# Interface mutations in a minibinder against a bacterial MaoC-like domain-containing protein

The starting design is a 93-residue helical minibinder that rests its first, third and fifth helices on a loop-rich surface of a bacterial MaoC-like domain-containing protein. All structures are predicted, and the binding outcomes are computed from their interfaces rather than measured.

Target sequence: MLTVDMADLPALVGRDLGYSDWVVIAQDRINGFADATGDHQWIHVDVPRATAALGGTIAHGFLTLSLLAVFSDQTLVVRDAGKGVNYGFNKIRFLAPVPAGSRLRSRQTVDSVEEKGGGWVLTRTVTIEIEGQEKPALLAEWLTAVYP

Starting binder: MTVNEQVKELIDEMLEKGIPDEELAERLLKAVKAGGFKGAFSLFSVLGANEDPVIYDIADYLAKRLPKKLKQVLIYFAQESGEEELAQRFESN

The predicted pose of the binder on its target:
Amino acid sequence: MLTVDMADLPALVGRDLGYSDWVVIAQDRINGFADATGDHQWIHVDVPRATAALGGTIAHGFLTLSLLAVFSDQTLVVRDAGKGVNYGFNKIRFLAPVPAGSRLRSRQTVDSVEEKGGGWVLTRTVTIEIEGQEKPALLAEWLTAVYP
Amino acid sequence: MTVNEQVKELIDEMLEKGIPDEELAERLLKAVKAGGFKGAFSLFSVLGANEDPVIYDIADYLAKRLPKKLKQVLIYFAQESGEEELAQRFESN
């Protein structure tokens, strides 16, 4: 985990921020996400059916994406930020299904840091890895903003 | 050695040779079949993580020989992940 002040953010351009901790995507987490979103498709929640068809259930792609906030807190902390904003994405790709029980972690690199509206907008490339698999679950170009 | 590690090792060796060596491809086929659904997912993961065109020759070899159930799962994983060329190679049987 890297901790910086806002004044140091421009120096991070090109920096590999490294890996987050692993997060287990257990079936109860998938079920909770299904309940929160209303997406109860059988591939996510019907364990007997998904096991017969696919070898097990798979997590929602949006569940995987939603973990970016947790991964970010484990990777980069801006200690003098007063306000953080999840600004958006330039690109999101869902690259592989995430089987239930998988462990996920992120790797992040800083693409750009731009001054905007009295604060800073960071653009980061984020991959989310599946433990033991070569193809990542997700790739994103993620924009966040920090303000005093 | 996990099924993913076995699959990766065999594919890496074929990529290094620049051809889908038939002995290695047969060993890959056996490893994937023995792994069942985990073997299929590992195969999808290793092939889909590579840009070397040899991966498509490997896919063609396996598409002709894998049990239909494992092929169906591979097609599903590939389609859901936007790996259309891989999906088409497995579908063509």

Binder Phe41, Phe44 and Phe77 gather around target Pro97, while binder Phe37 and Tyr76 lie against target Leu54. A more polar region joins binder Asn4, Lys8, Ser45, Gly48 and Glu83 to the target loop from Gly132 to Lys135. All mutations are in the binder, and each mutant is compared with its parent, the best design so far.

## 1. Ser42→Glu/Val73→Gln

This pair is predicted to weaken binding greatly. In the parent, binder Ser42 only grazes target Gln133, and binder Val73 sits at the fringe of target Ala53 and Leu54. The mutant cannot be placed reliably; either longer polar side chain may crowd the interface.

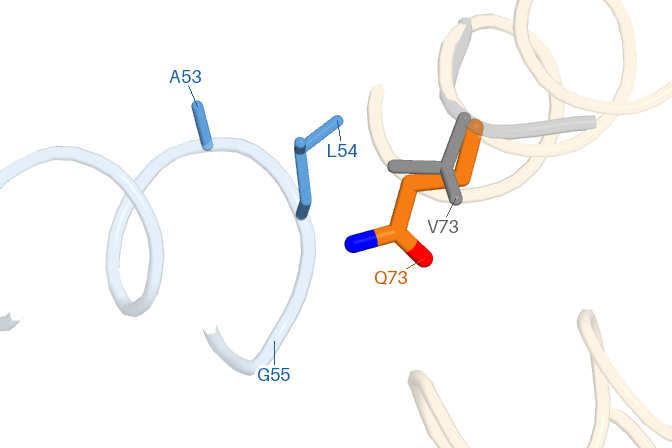
Val73→Gln overlaid on the parent pose, with the old side chain gray, the new one orange, and target Ala53, Leu54 and Gly55 blue. In every panel, a dashed line is a polar contact in that particular model; the description keeps to bonds found in a majority of the models.

## 2. Glu83→Gln

The calculation strongly disfavors Glu83→Gln. The parent's loop glutamate forms a salt bridge with target Lys135. Glutamine has nearly the same shape but no charge and yields no dependable pose, suggesting that the charge pairing matters.

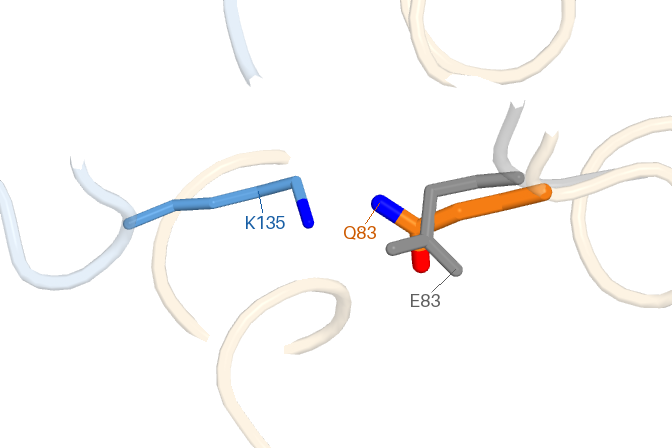
Glu83→Gln overlaid on the parent pose beside target Lys135.

## 3. Phe37→Leu

The Leu37 mutant is less likely to bind, by the model. From helix 3, leucine still reaches target Leu54 and Gly55 but loses the ring's contact with target Ala53. The smaller side chain probably covers this patch less fully.

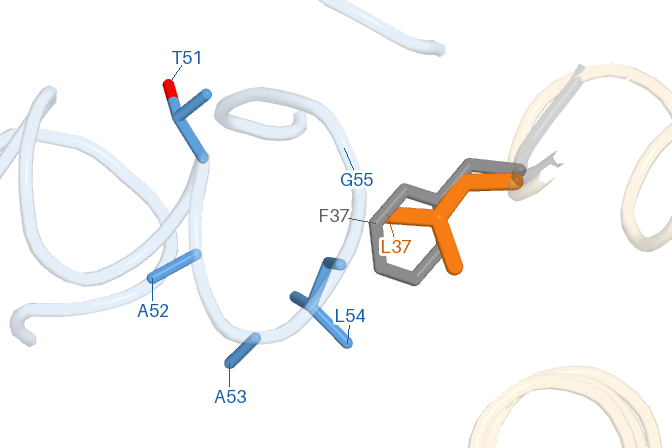
Phe37→Leu with target residues Thr51 to Gly55.

## 4. Asn4→Tyr/Phe41→Arg

Together these mutations are computed to be highly unfavorable. Binder Asn4 originally hydrogen-bonds to the target's Gln133 and Gly132 backbone, and binder Phe41 covers target Pro97, Pro99 and Gln133. No reliable complex emerges, perhaps because those bonds are lost or because a charge meets the nonpolar prolines.

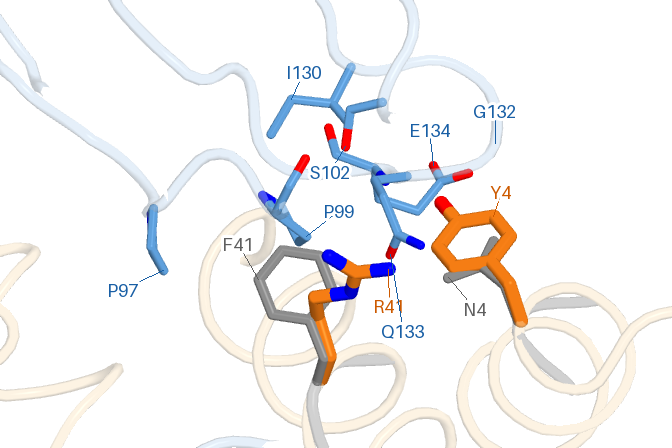
Asn4→Tyr/Phe41→Arg superimposed on the parent pose near target Pro97, Pro99, Gly132 and Gln133.

## 5. Ser81→Ile

Ser81→Ile is far inferior by the score. The serine, on helix 5, hydrogen-bonds to the backbone of target Leu95. Isoleucine lacks the hydroxyl and adds branched bulk, either of which could explain the mutant's uncertain placement.

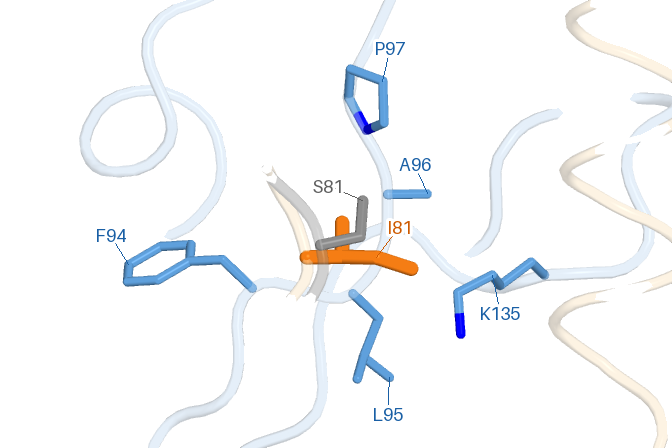
Ser81→Ile on the parent pose, with target Phe94 to Pro97 and Lys135.

## 6. Ser45→Lys

Lysine here is predicted to weaken binding sharply. Binder Ser45 hydrogen-bonds to target Gln133 and to the backbone of target Glu134 and Lys135. The mutant has no trustworthy pose, and a long cationic chain probably cannot reproduce these short-range bonds.

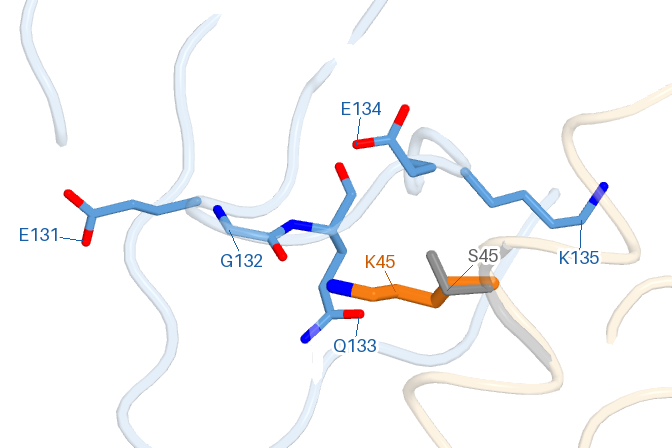
Ser45→Lys overlaid on the parent pose beside target Glu131 to Lys135.

## 7. Val73→Lys/Phe77→Trp

This double mutant is heavily disfavored by the calculation. In the parent, Val73 lightly brushes target Ala53 and Leu54, and binder Phe77 rests on target Pro97. A charge by the first patch or a larger ring by the second may fit poorly, but the new contacts cannot be assigned.

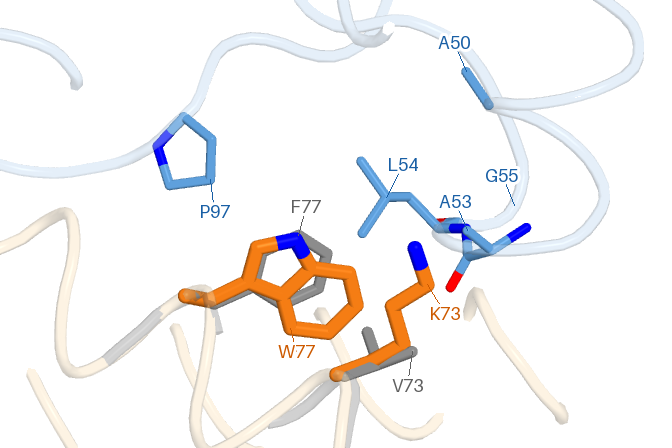
Val73→Lys/Phe77→Trp on the parent pose near target Ala53, Leu54 and Pro97.

## 8. Phe37→Val

Phe37→Val is computed to be unfavorable. The mutant's pose is uncertain, but valine seems too short to span target Ala53 to Gly55 as the ring does. As with leucine, nonpolar character alone appears insufficient.

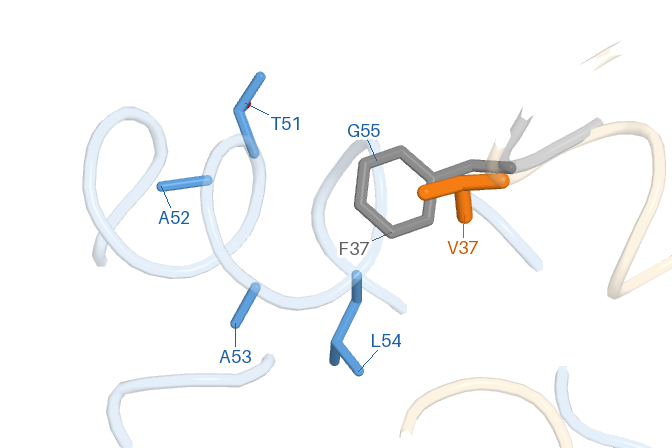
Phe37→Val with target residues Thr51 to Gly55.

## 9. Phe37→Val/Phe41→Tyr/Ser45→Gln

By the model, this mutant is much less likely to bind. It alters the binder's contacts with target Leu54, Pro97 and Gln133 at once and finds no convincing pose. The loss exceeds that of Phe37→Val alone, suggesting a further cost from the added hydroxyl, the longer glutamine or both.

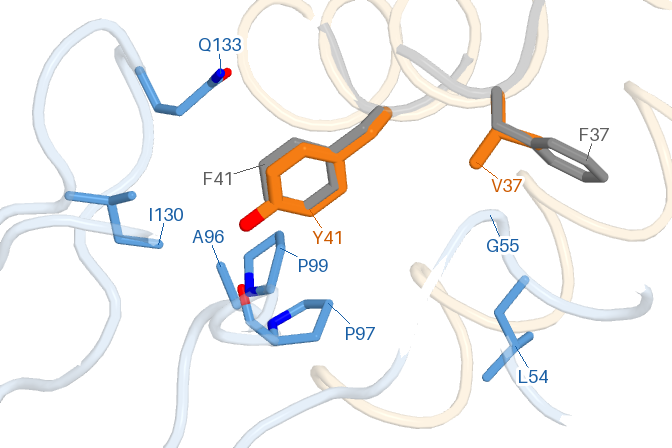
Phe37→Val/Phe41→Tyr superimposed on the parent pose near target Leu54, Pro97, Pro99 and Gln133.

## 10. Phe37→Tyr/Ser45→Trp

The combination is markedly inferior by the score. Tryptophan probably cannot fit where the serine bonds to the target's Gln133 to Lys135 loop. No reliable pose confirms this, and the effect of tyrosine beside target Leu54 is not isolated.

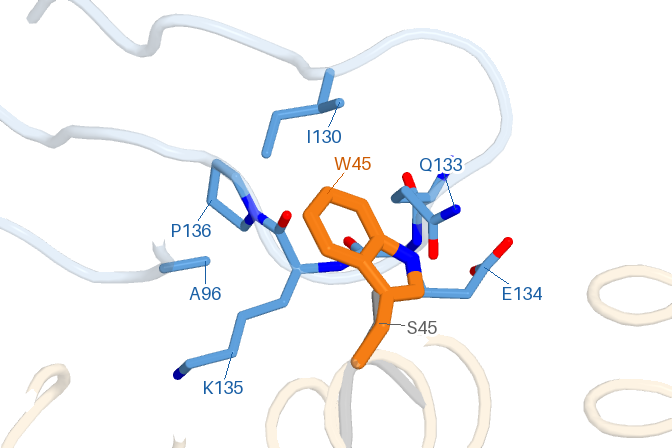
Ser45→Trp on the parent pose near target Ala96, Ile130 and Gln133 to Pro136.

## 11. Phe77→Tyr

Phe77→Tyr is predicted to strengthen binding. The ring stays on target Pro97, and the residue gains a hydrogen bond to the backbone of target Leu54, against which binder Val73 now also settles. The added hydroxyl apparently lets one side chain link two target patches. This mutant becomes the parent.

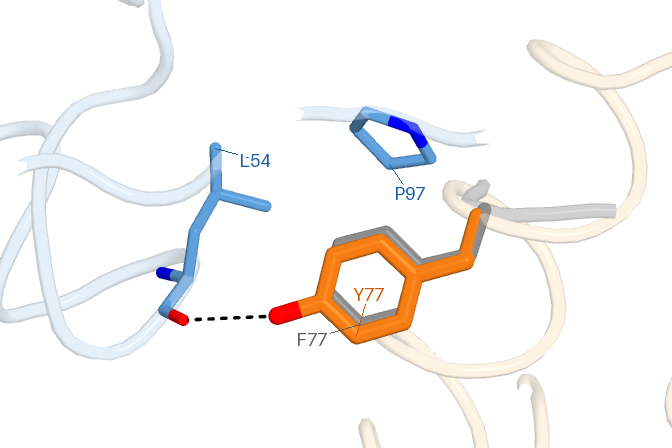
Phe77→Tyr with target Leu54 and Pro97.

## 12. Ala31→Val/Tyr76→Phe

The calculation favors this pair. Binder Tyr76 contacts target Leu54 and Ile58 in the parent; phenylalanine keeps both and adds target Ile43, plausibly because a ring without a hydroxyl suits this aliphatic cluster. Binder position 31, on helix 2, makes no consistent target contact before or after, though it could contribute indirectly. Both mutations are carried forward.

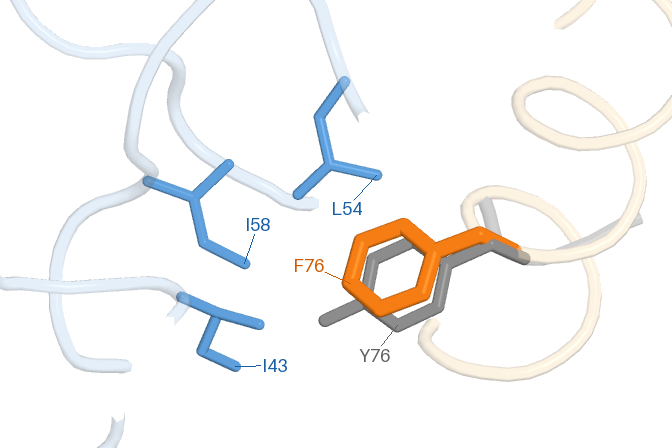
Tyr76→Phe with target Ile43, Leu54 and Ile58.

## 13. Pro20→Val/Gly35→Ala

These mutations are computed to be very unfavorable. Neither the binder's loop proline nor its helix 2 glycine steadily touches the target, and the mutant cannot be positioned with confidence. Contacts do not explain the result; an effect on the binder's fold is possible.

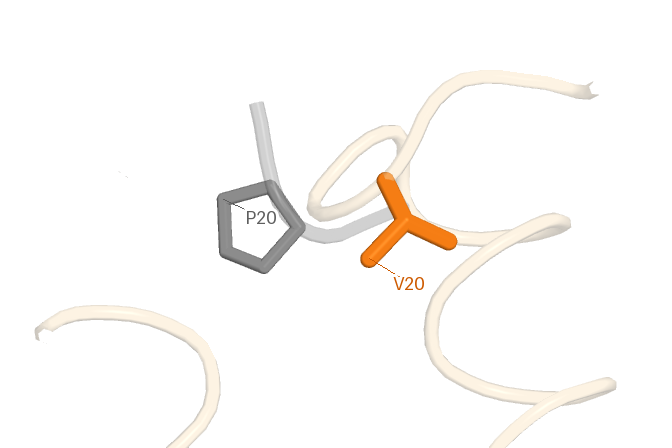
Pro20→Val, with no target residue near enough to draw.

## 14. Phe41→Asp/Lys69→Asn/Phe76→Arg

This set is predicted to weaken binding severely. Charges replace the rings facing target Pro97 and Pro99 and the target's Ile43 cluster, while the lysine that bonds to the backbone of target Ala52 is shortened. Charge on nonpolar surfaces is a likely cost, though the pose is unresolved and no single cause is isolated.

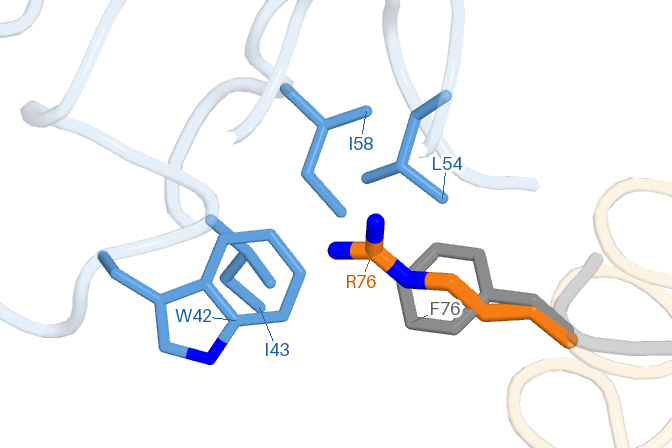
Phe76→Arg overlaid on the parent pose near target Trp42, Ile43, Leu54 and Ile58.

## 15. Ile19→Lys/Gly35→Ala/Glu80→Tyr

This triple mutant is superior by the score. Binder Glu80 has no stable target partner, whereas tyrosine lies against target Ile43, Ile58 and Pro97, plausibly extending the nonpolar interface. Binder positions 19 and 35 still lack steady target contacts, but their contributions cannot be separated. The presence of Gly35→Ala here suggests that the loss in mutant 13 depends on Pro20→Val. All three mutations are kept.

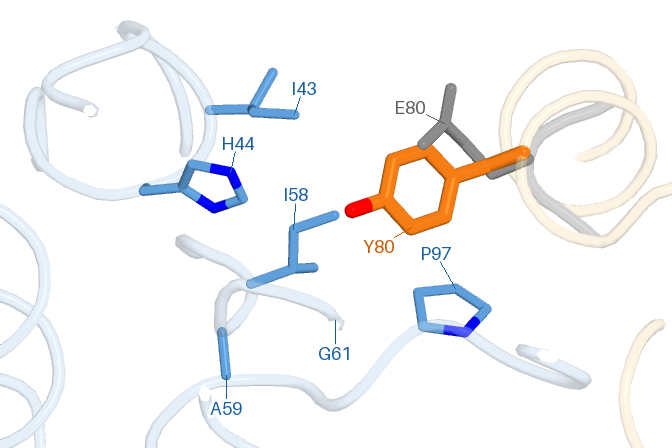
Glu80→Tyr with target Ile43, His44, Ile58 and Pro97.

## 16. Gly48→Tyr

Gly48→Tyr is strongly disfavored by the calculation. The glycine's backbone hydrogen-bonds to target Lys135, a close approach that probably leaves no room for a ring. The mutant gives no dependable pose, and the parent stands.

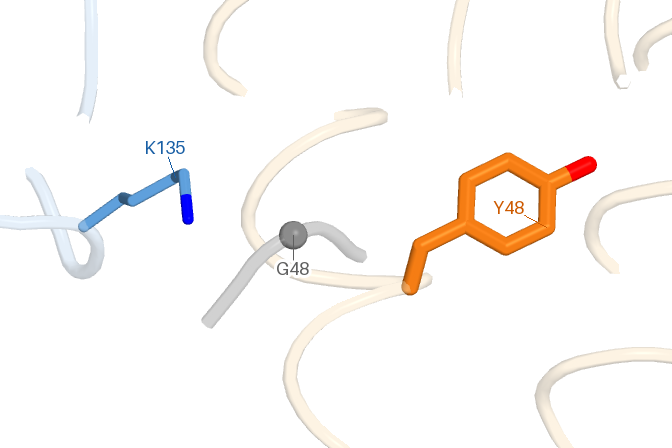
Gly48→Tyr overlaid on the parent pose beside target Lys135.

## Final design and target preferences

The best design is mutant 15, which carries Ile19→Lys/Ala31→Val/Gly35→Ala/Tyr76→Phe/Phe77→Tyr/Glu80→Tyr. By the model, it is far more likely to bind than the starting design, and its interface is predicted with confidence.

Final binder: MTVNEQVKELIDEMLEKGKPDEELAERLLKVVKAAGFKGAFSLFSVLGANEDPVIYDIADYLAKRLPKKLKQVLIFYAQYSGEEELAQRFESN

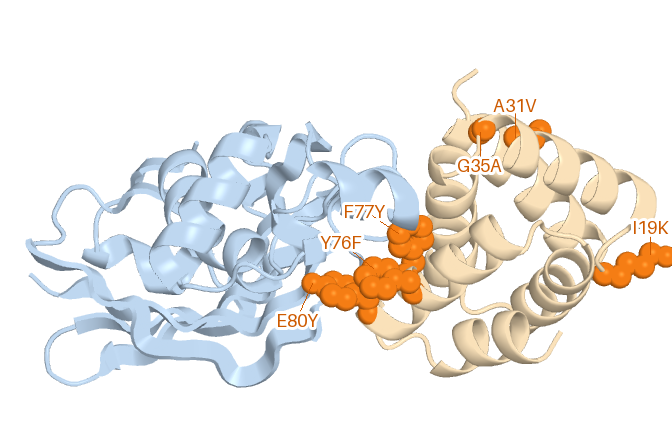
The final complex, with the target pale blue, the binder pale orange and side chains that differ from the start as orange spheres.

The predictions favor an aromatic binder face over the target's Ile43, Leu54, Ile58 and Pro97. That face has phenylalanine at binder positions 37, 41, 44 and 76, tyrosine at 77 to reach the target backbone, and another tyrosine at 80. Single mutations support the choices at 37 and 77; the others rest on combined mutations or, for 44, on contacts alone.

Around this face, the predictions favor small residues where the chains approach closely, namely binder Ser45, Gly48 and Ser81, and a negative charge at binder position 83 opposite target Lys135. They argue against adding bulk at those small positions, neutralizing that glutamate, shrinking binder Phe37 or introducing charge into the aromatic face.